# Side-chain replacements in a minibinder against a bacterial HD domain-containing protein

The binder covers a largely helical surface of its target, a bacterial HD domain-containing protein. Leucine, isoleucine and methionine side chains make a hydrophobic patch there, accompanied by a serine and several acidic and basic residues. The binder, a 73-residue minibinder, meets this surface with its first helix, several strands and a loop.

Target sequence: MNNNVETALELALKAHKGQVDKAGKTYIMHPIRVASKFKEDHLIVVALLHDVVEDTDIQLDQIESVFGKEISLAVDGLTRREGETYDEFIVRCSKNRLSRLVKMEDLKDNMDLTRLETICEKDLNRVEKYKKALDYLLSYK

Starting binder sequence: MSIEMISFKEALEIYREAEENYPGVEAYVDENGNLVILAVAEDDKGIYKVKILVDPKANAAIVEKEYLKKPKR

All structures and binding outcomes described here are computed predictions, not measurements. Each trial modifies the working design, the best design up to that point, and is compared with it.

Trial 1. L12V + P56Y replaces a helix leucine that touches target S36 and a loop proline resting on target E10 and L13. Predicted affinity decreases sharply, and the starting sequence remains the working design. The variant cannot be placed reliably on the target, so contacts offer no explanation. Valine may reach too little, or tyrosine may crowd the loop.

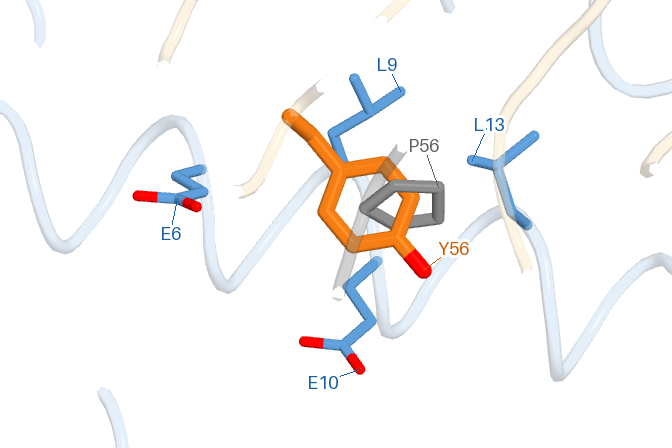
Binder P56Y, with the old side chain in gray, the new one in orange, and target E6, L9, E10 and L13 in blue. Throughout, dashed lines are the polar contacts of just the one model drawn; a bond that most other predictions lack is treated as absent in the text.

Trial 2. R16E reverses the charge of a helix residue that packs against target S36, hydrogen-bonds to its backbone and lies near the similarly charged target K39. Predicted affinity decreases, and arginine stays. Glutamate still touches target S36 but lacks the hydrogen bond, while binder L12 shifts from target S36 to I44. These changes may outweigh any relief of charge repulsion.

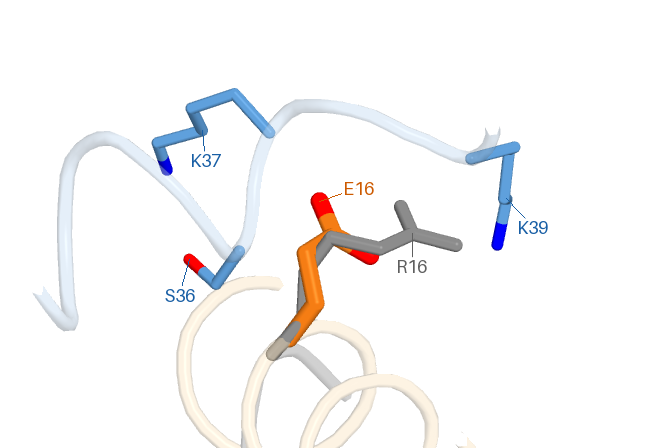
Binder R16E beside target S36, K37 and K39.

Trial 3. A27G + N59K alters a second-strand alanine touching target M29 and a fifth-strand asparagine touching target E6. Predicted affinity increases, and both replacements enter the working design. Binder K59 keeps its contact and adds a salt bridge to target E10. Glycine only grazes target T26 and M29, while binder I37 now meets that methionine. Either charge pairing or a closer fit of the strands could be responsible.

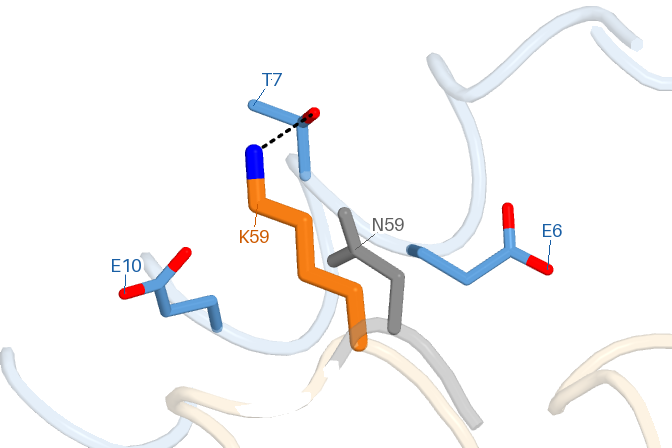
Binder N59K with target E6, T7 and E10.

Trial 4. Y15V shortens a helix side chain that lies across target M29, I32, R33 and S36. The result is an increase in predicted affinity, and valine is carried forward. It touches only target S36, but binder L12 gains a contact with target A35. Removing the bulky ring may let the helix settle more snugly.

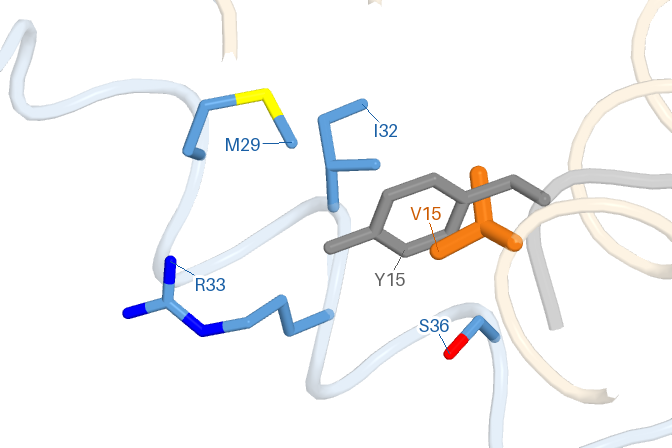
Binder Y15V facing target M29, I32, R33 and S36.

Trial 5. G27E puts an acidic side chain where glycine just brushes target T26 and M29. Predicted affinity decreases, so glycine remains. Glutamate contacts target K25 and M29 and hydrogen-bonds to the T26 backbone. Elsewhere, binder F8 loses target V5 and I32, and binder L35 trades target I32 for I28. Making room for the side chain seems to disturb hydrophobic packing farther away.

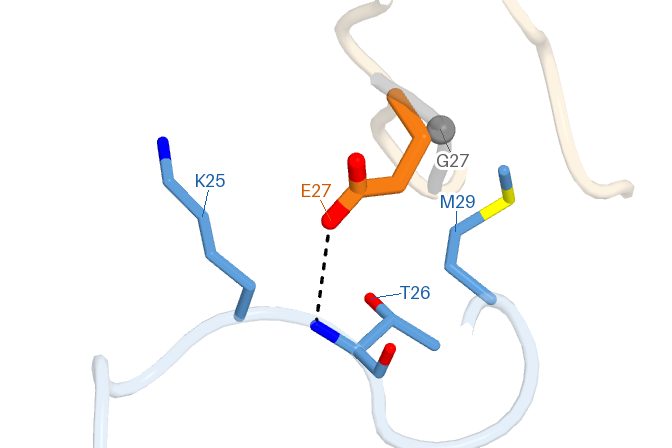
Binder G27E next to target K25, T26 and M29.

Trial 6. L12A + E19Y changes two helix residues, the leucine against target A35, S36 and I44 and the glutamate against target R33. A large decrease in predicted affinity follows, and neither is kept. Tyrosine still meets target R33, but alanine makes no steady contact, and binder F8 and V15 lose contacts too. The missing leucine bulk is a likely cause, though the pair does not isolate it.

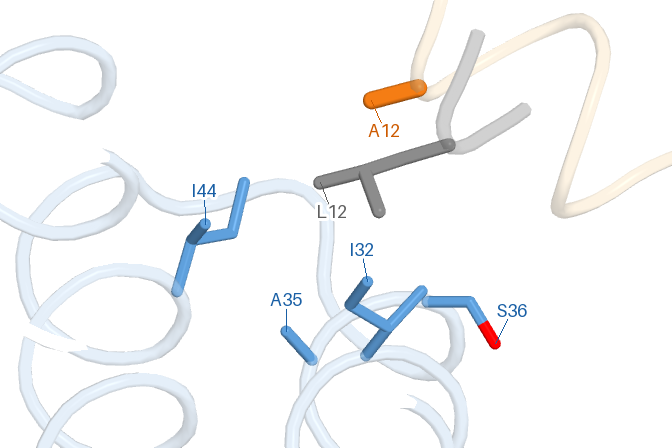
Binder L12A with target I32, A35, S36 and I44.

Trial 7. K9E + L35N replaces a helix lysine, which touches target I44 and forms a salt bridge with D41, and a third-strand leucine lying on target L13 and I32. Predicted affinity decreases greatly, and the pair is dropped. No dependable bound arrangement emerges. An acid facing target D41 and an amide facing hydrophobic side chains are both plausible liabilities.

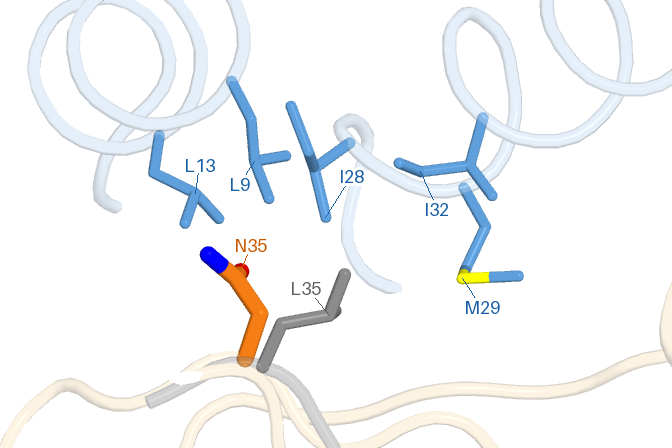
Binder L35N, laid onto the earlier design's pose, with target L9, L13, I28, M29 and I32.

Trial 8. E19M + I37V removes the charge from a helix residue touching target R33 and trims a third-strand residue touching target M29. Predicted affinity is essentially unchanged, and the working design stays as it is. Both new side chains keep those partners, suggesting some tolerance at these positions, although opposing effects could cancel.

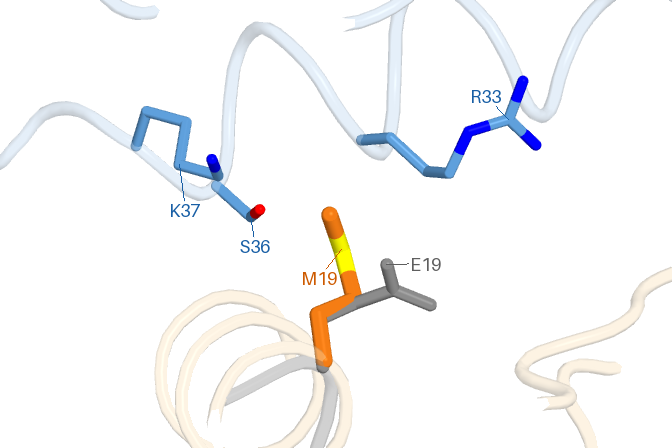
Binder E19M near target R33, S36 and K37.

Trial 9. A11M + V29I enlarges a helix alanine with no steady target contact and a second-strand valine that grazes target L13, T26 and I28. Predicted affinity increases, and the working design takes both. Methionine lightly touches target L9, and isoleucine target T26. Binder V15 gains target I32 and binder L35 gains target I28 and M29, while binder F8 and L35 give up some earlier contacts. The benefit may lie in this redistributed packing, which cannot be assigned to either replacement alone.

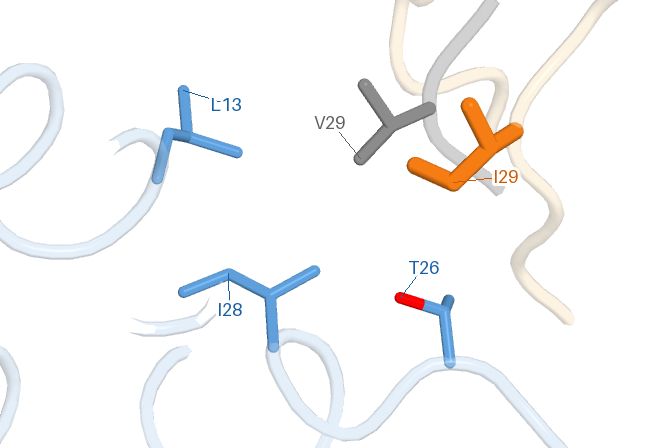
Binder V29I with target L13, T26 and I28.

Trial 10. K57N + E66K changes a loop residue and a fifth-strand residue, neither in steady contact with the target. Predicted affinity decreases, and both are set aside. Asparagine skims target E10 and K14, binder K66 makes no steady contact, and binder K59 regains a salt bridge to target E10 that had lapsed in the working design. These contacts do not explain the decrease.

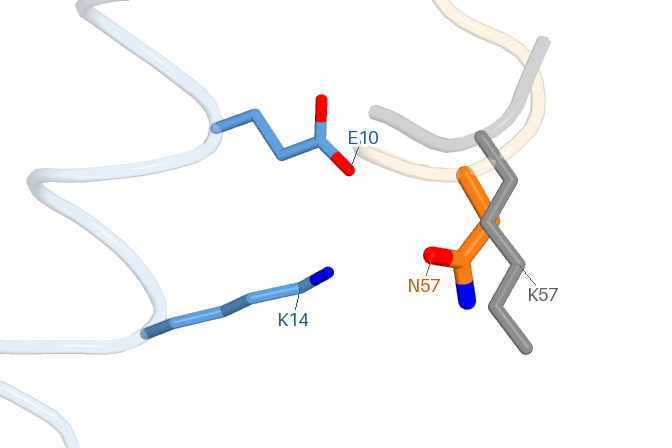
Binder K57N near target E10 and K14.

Trial 11. P56N replaces the loop proline lying against target E10 and L13. Predicted affinity holds about level, and proline is retained. Asparagine touches the same residues more faintly, and the salt bridge from binder K59 to target E10 appears again. The proline ring therefore seems dispensable, at least when a small neutral residue takes its place.

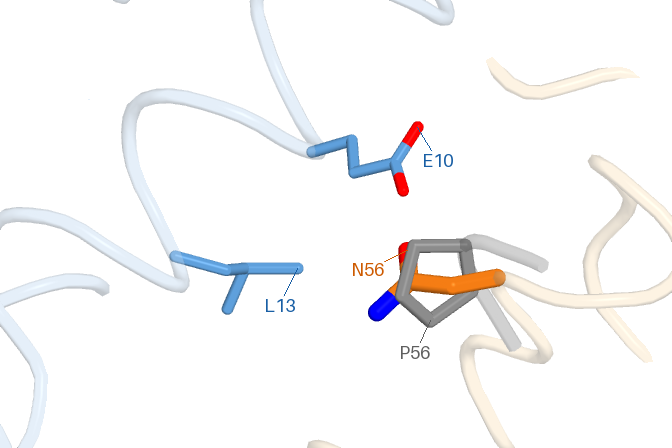
Binder P56N beside target E10 and L13.

Trial 12. V15D + P56E introduces acids at the helix valine touching target I32 and S36 and the proline touching target E10 and L13. Together they decrease predicted affinity and are not adopted. Aspartate only brushes target M29, I32, R33 and S36, and glutamate keeps target L13 alone, although binder K59 again pairs with target E10. A charge beside hydrophobic residues, or repulsion from target E10, could account for the loss.

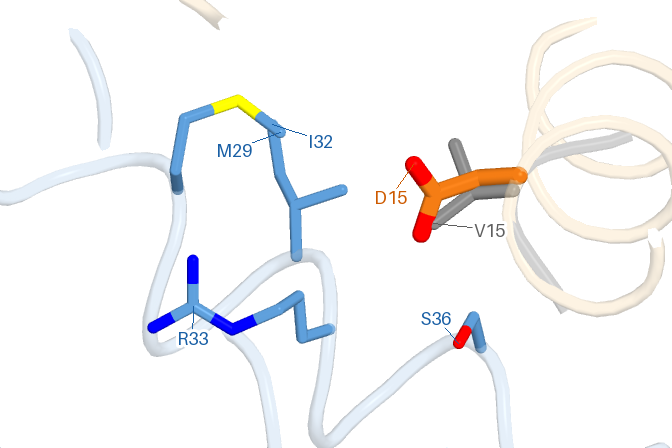
Binder V15D facing target M29, I32, R33 and S36.

Trial 13. V50A trims a fourth-strand residue that has no steady contact with the target. Predicted affinity increases, and alanine joins the working design. It makes no steady contact either, but binder loop residue V25 now rests on target M29 and R33. The effect is presumably indirect, perhaps a change in the binder's own packing that lets the loop approach.

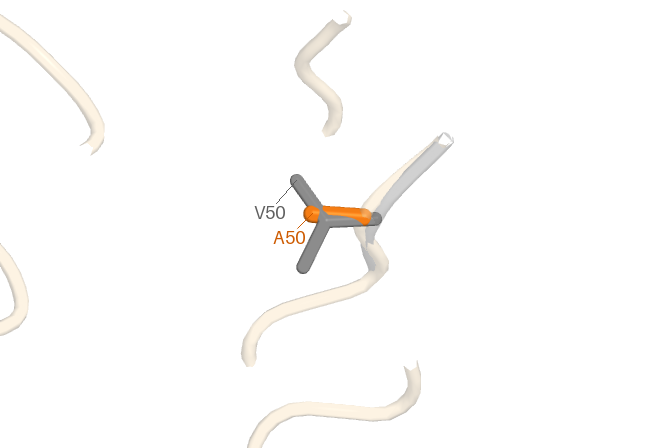
Binder V50A, with no target residue close enough to be drawn.

Trial 14. L12I + G27E changes the leucine seated on target A35, S36 and I44 and the glycine skimming target T26 and M29. Predicted affinity decreases, leaving the working design unaltered. Isoleucine touches target S36 and L48, while glutamate contacts target K25, T26 and M29 and hydrogen-bonds to T26. Polar contacts also form with target E6 and K37, but binder V25 loses target M29 and R33, and binder L35 loses target L13. As in trial 5, new polar contacts apparently fail to repay lost packing.

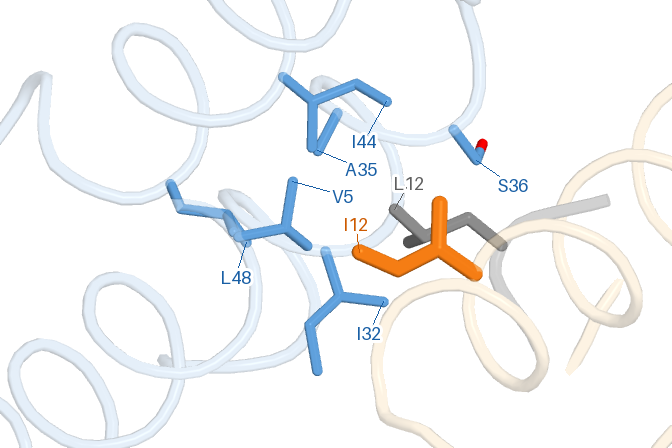
Binder L12I among target V5, I32, A35, S36, I44 and L48.

Trial 15. R16S + G27W shortens the arginine lying on target S36 and K39 and puts a large ring on the glycine near target T26 and M29. Predicted affinity decreases steeply, and the pair is discarded. Serine hydrogen-bonds to the backbone of target S36. Tryptophan contacts target K25, T26 and M29 and hydrogen-bonds to the T26 backbone, but binder V15 loses target I32 and binder V25 loses its partners. The ring may wedge the surfaces apart, though losing arginine could also contribute.

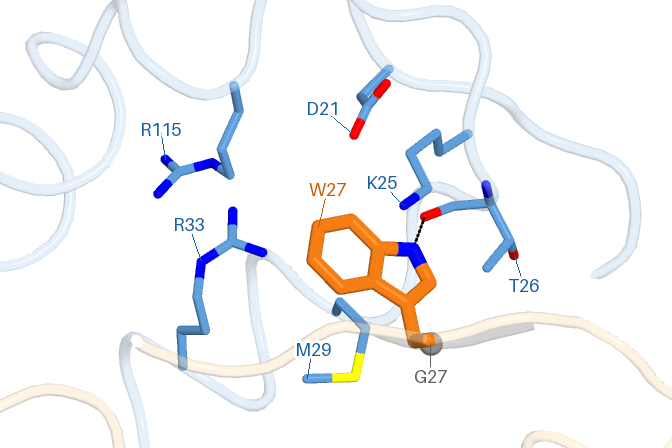
Binder G27W with target D21, K25, T26, M29, R33 and R115.

Trial 16. L12E places a charge at the helix position that contacts target A35, S36 and I44. The decrease in predicted affinity is large, and leucine stays. Glutamate retains target A35 and S36 and hydrogen-bonds to the S36 backbone, but loses target I44. Partly burying a carboxylate in this largely hydrophobic site probably costs more than the hydrogen bond returns.

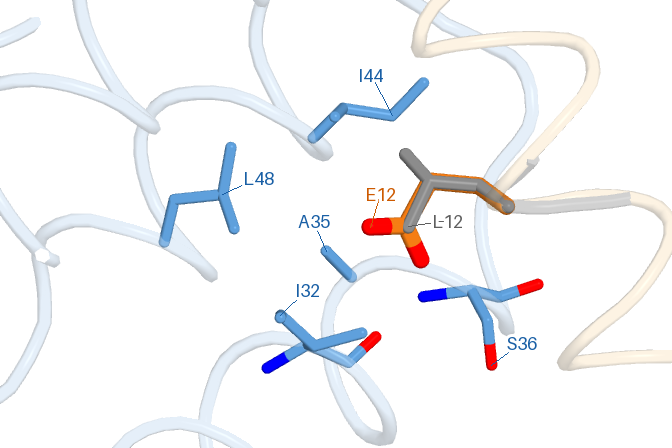
Binder L12E among target I32, A35, S36, I44 and L48.

Trial 17. G27A + K59R restores the original alanine where glycine grazes target T26 and M29, and exchanges the lysine on target E6 for arginine. Predicted affinity decreases, so neither is carried forward. Alanine touches target M29, and arginine keeps target E6 while hydrogen-bonding to N4 and T7. Binder V25 loses target R33, and binder I37 loses target I32. Even a methyl group at position 27 may hinder packing, although the arginine's share is unknown.

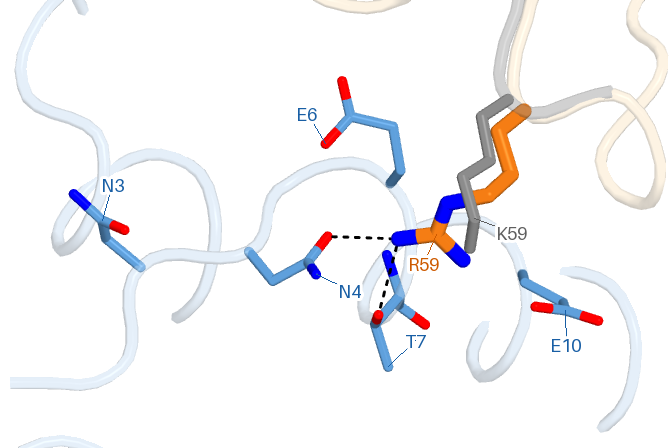
Binder K59R near target N3, N4, E6, T7 and E10.

Trial 18. G27T + V54L alters the same glycine, near target T26 and M29, and a fourth-strand valine in light contact with target L9 and L13. Predicted affinity decreases strongly, and both are rejected. Threonine hydrogen-bonds to target T26 and touches M29, while leucine only grazes target I32. Binder V25 loses its contacts, and binder L35 loses target L13. Extra bulk at either position may shift the strands.

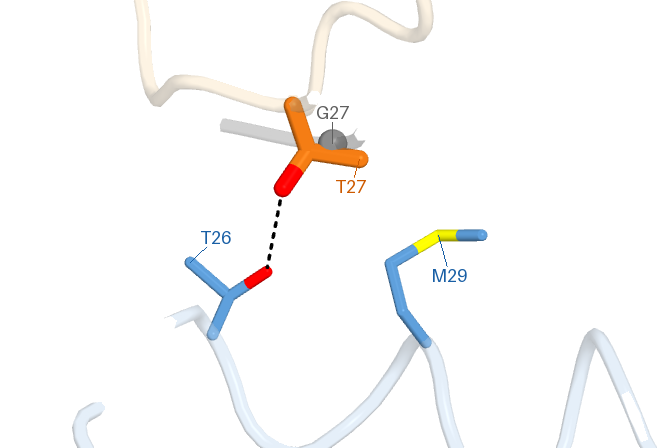
Binder G27T beside target T26 and M29.

Trial 19. G27V alone adds a branched hydrophobic side chain where glycine lightly meets target T26 and M29. It brings a large decrease in predicted affinity, and glycine is kept. Valine presses against both residues, but binder V25, L35 and I37 lose target R33, M29 and I32, respectively. Since nonpolar and charged side chains both lower predicted affinity here, the likely issue is space, or a backbone shape that suits glycine.

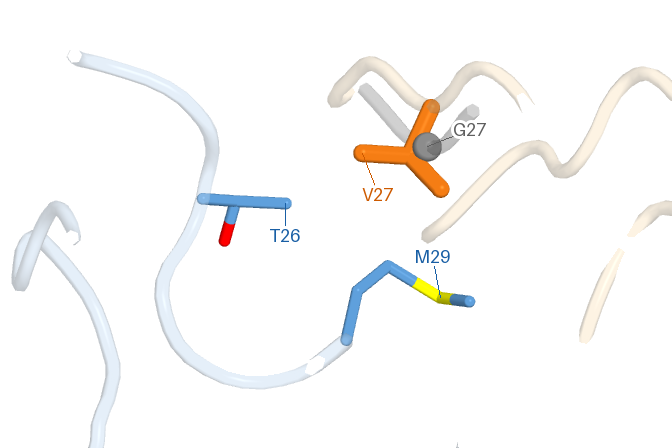
Binder G27V beside target T26 and M29.

The best design overall is the working design from trial 13, carrying A11M + Y15V + A27G + V29I + V50A + N59K. Its predicted affinity is far higher than that of the starting design, and its interface is modelled with confidence.

Final binder sequence: MSIEMISFKEMLEIVREAEENYPGVEGYIDENGNLVILAVAEDDKGIYKAKILVDPKAKAAIVEKEYLKKPKR

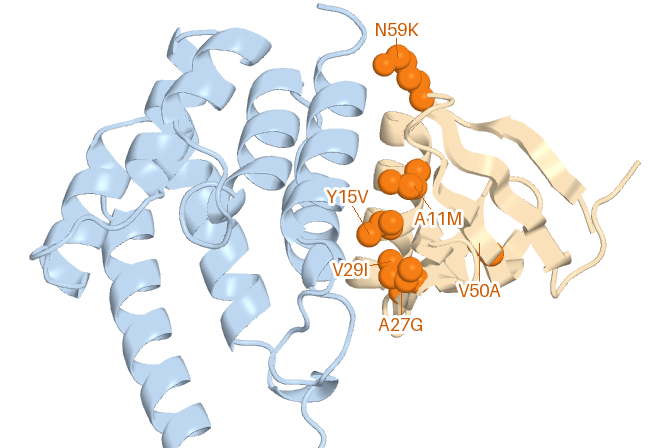
The final complex, with the target in pale blue, the binder in pale orange and the side chains that differ from the start as orange spheres.

Against this target, the predictions favor close hydrophobic packing. On the binder's helix, F8 covers target E6 and L9, and L12 sits on target A35, S36 and I44. Every variant lacking that leucine has lower predicted affinity, though only glutamate is tested alone. Position 15 favors compact valine over tyrosine against target I32 and S36. Basic residues complete this face, with binder K9 paired to target D41 and arginine preferred to glutamate at position 16, beside target S36.

On the strands and adjoining loop, the favored design sets hydrophobic binder V25, L35 and I37 around target M29, with glycine at position 27 apparently leaving them room to approach. Alanine at position 50 seems to help indirectly. Binder M11, I29 and K59, the last against target E6, are supported only as members of paired replacements, while positions 19, 37 and 56 appear to allow some variation.

The predictions disfavor a side chain at binder position 27 and an acid at position 12 or 16. Paired trials also caution against acids at positions 9 and 15 and a polar residue at 35. In these models, an added hydrogen bond or salt bridge is a poor trade when it displaces the surrounding hydrophobic contacts.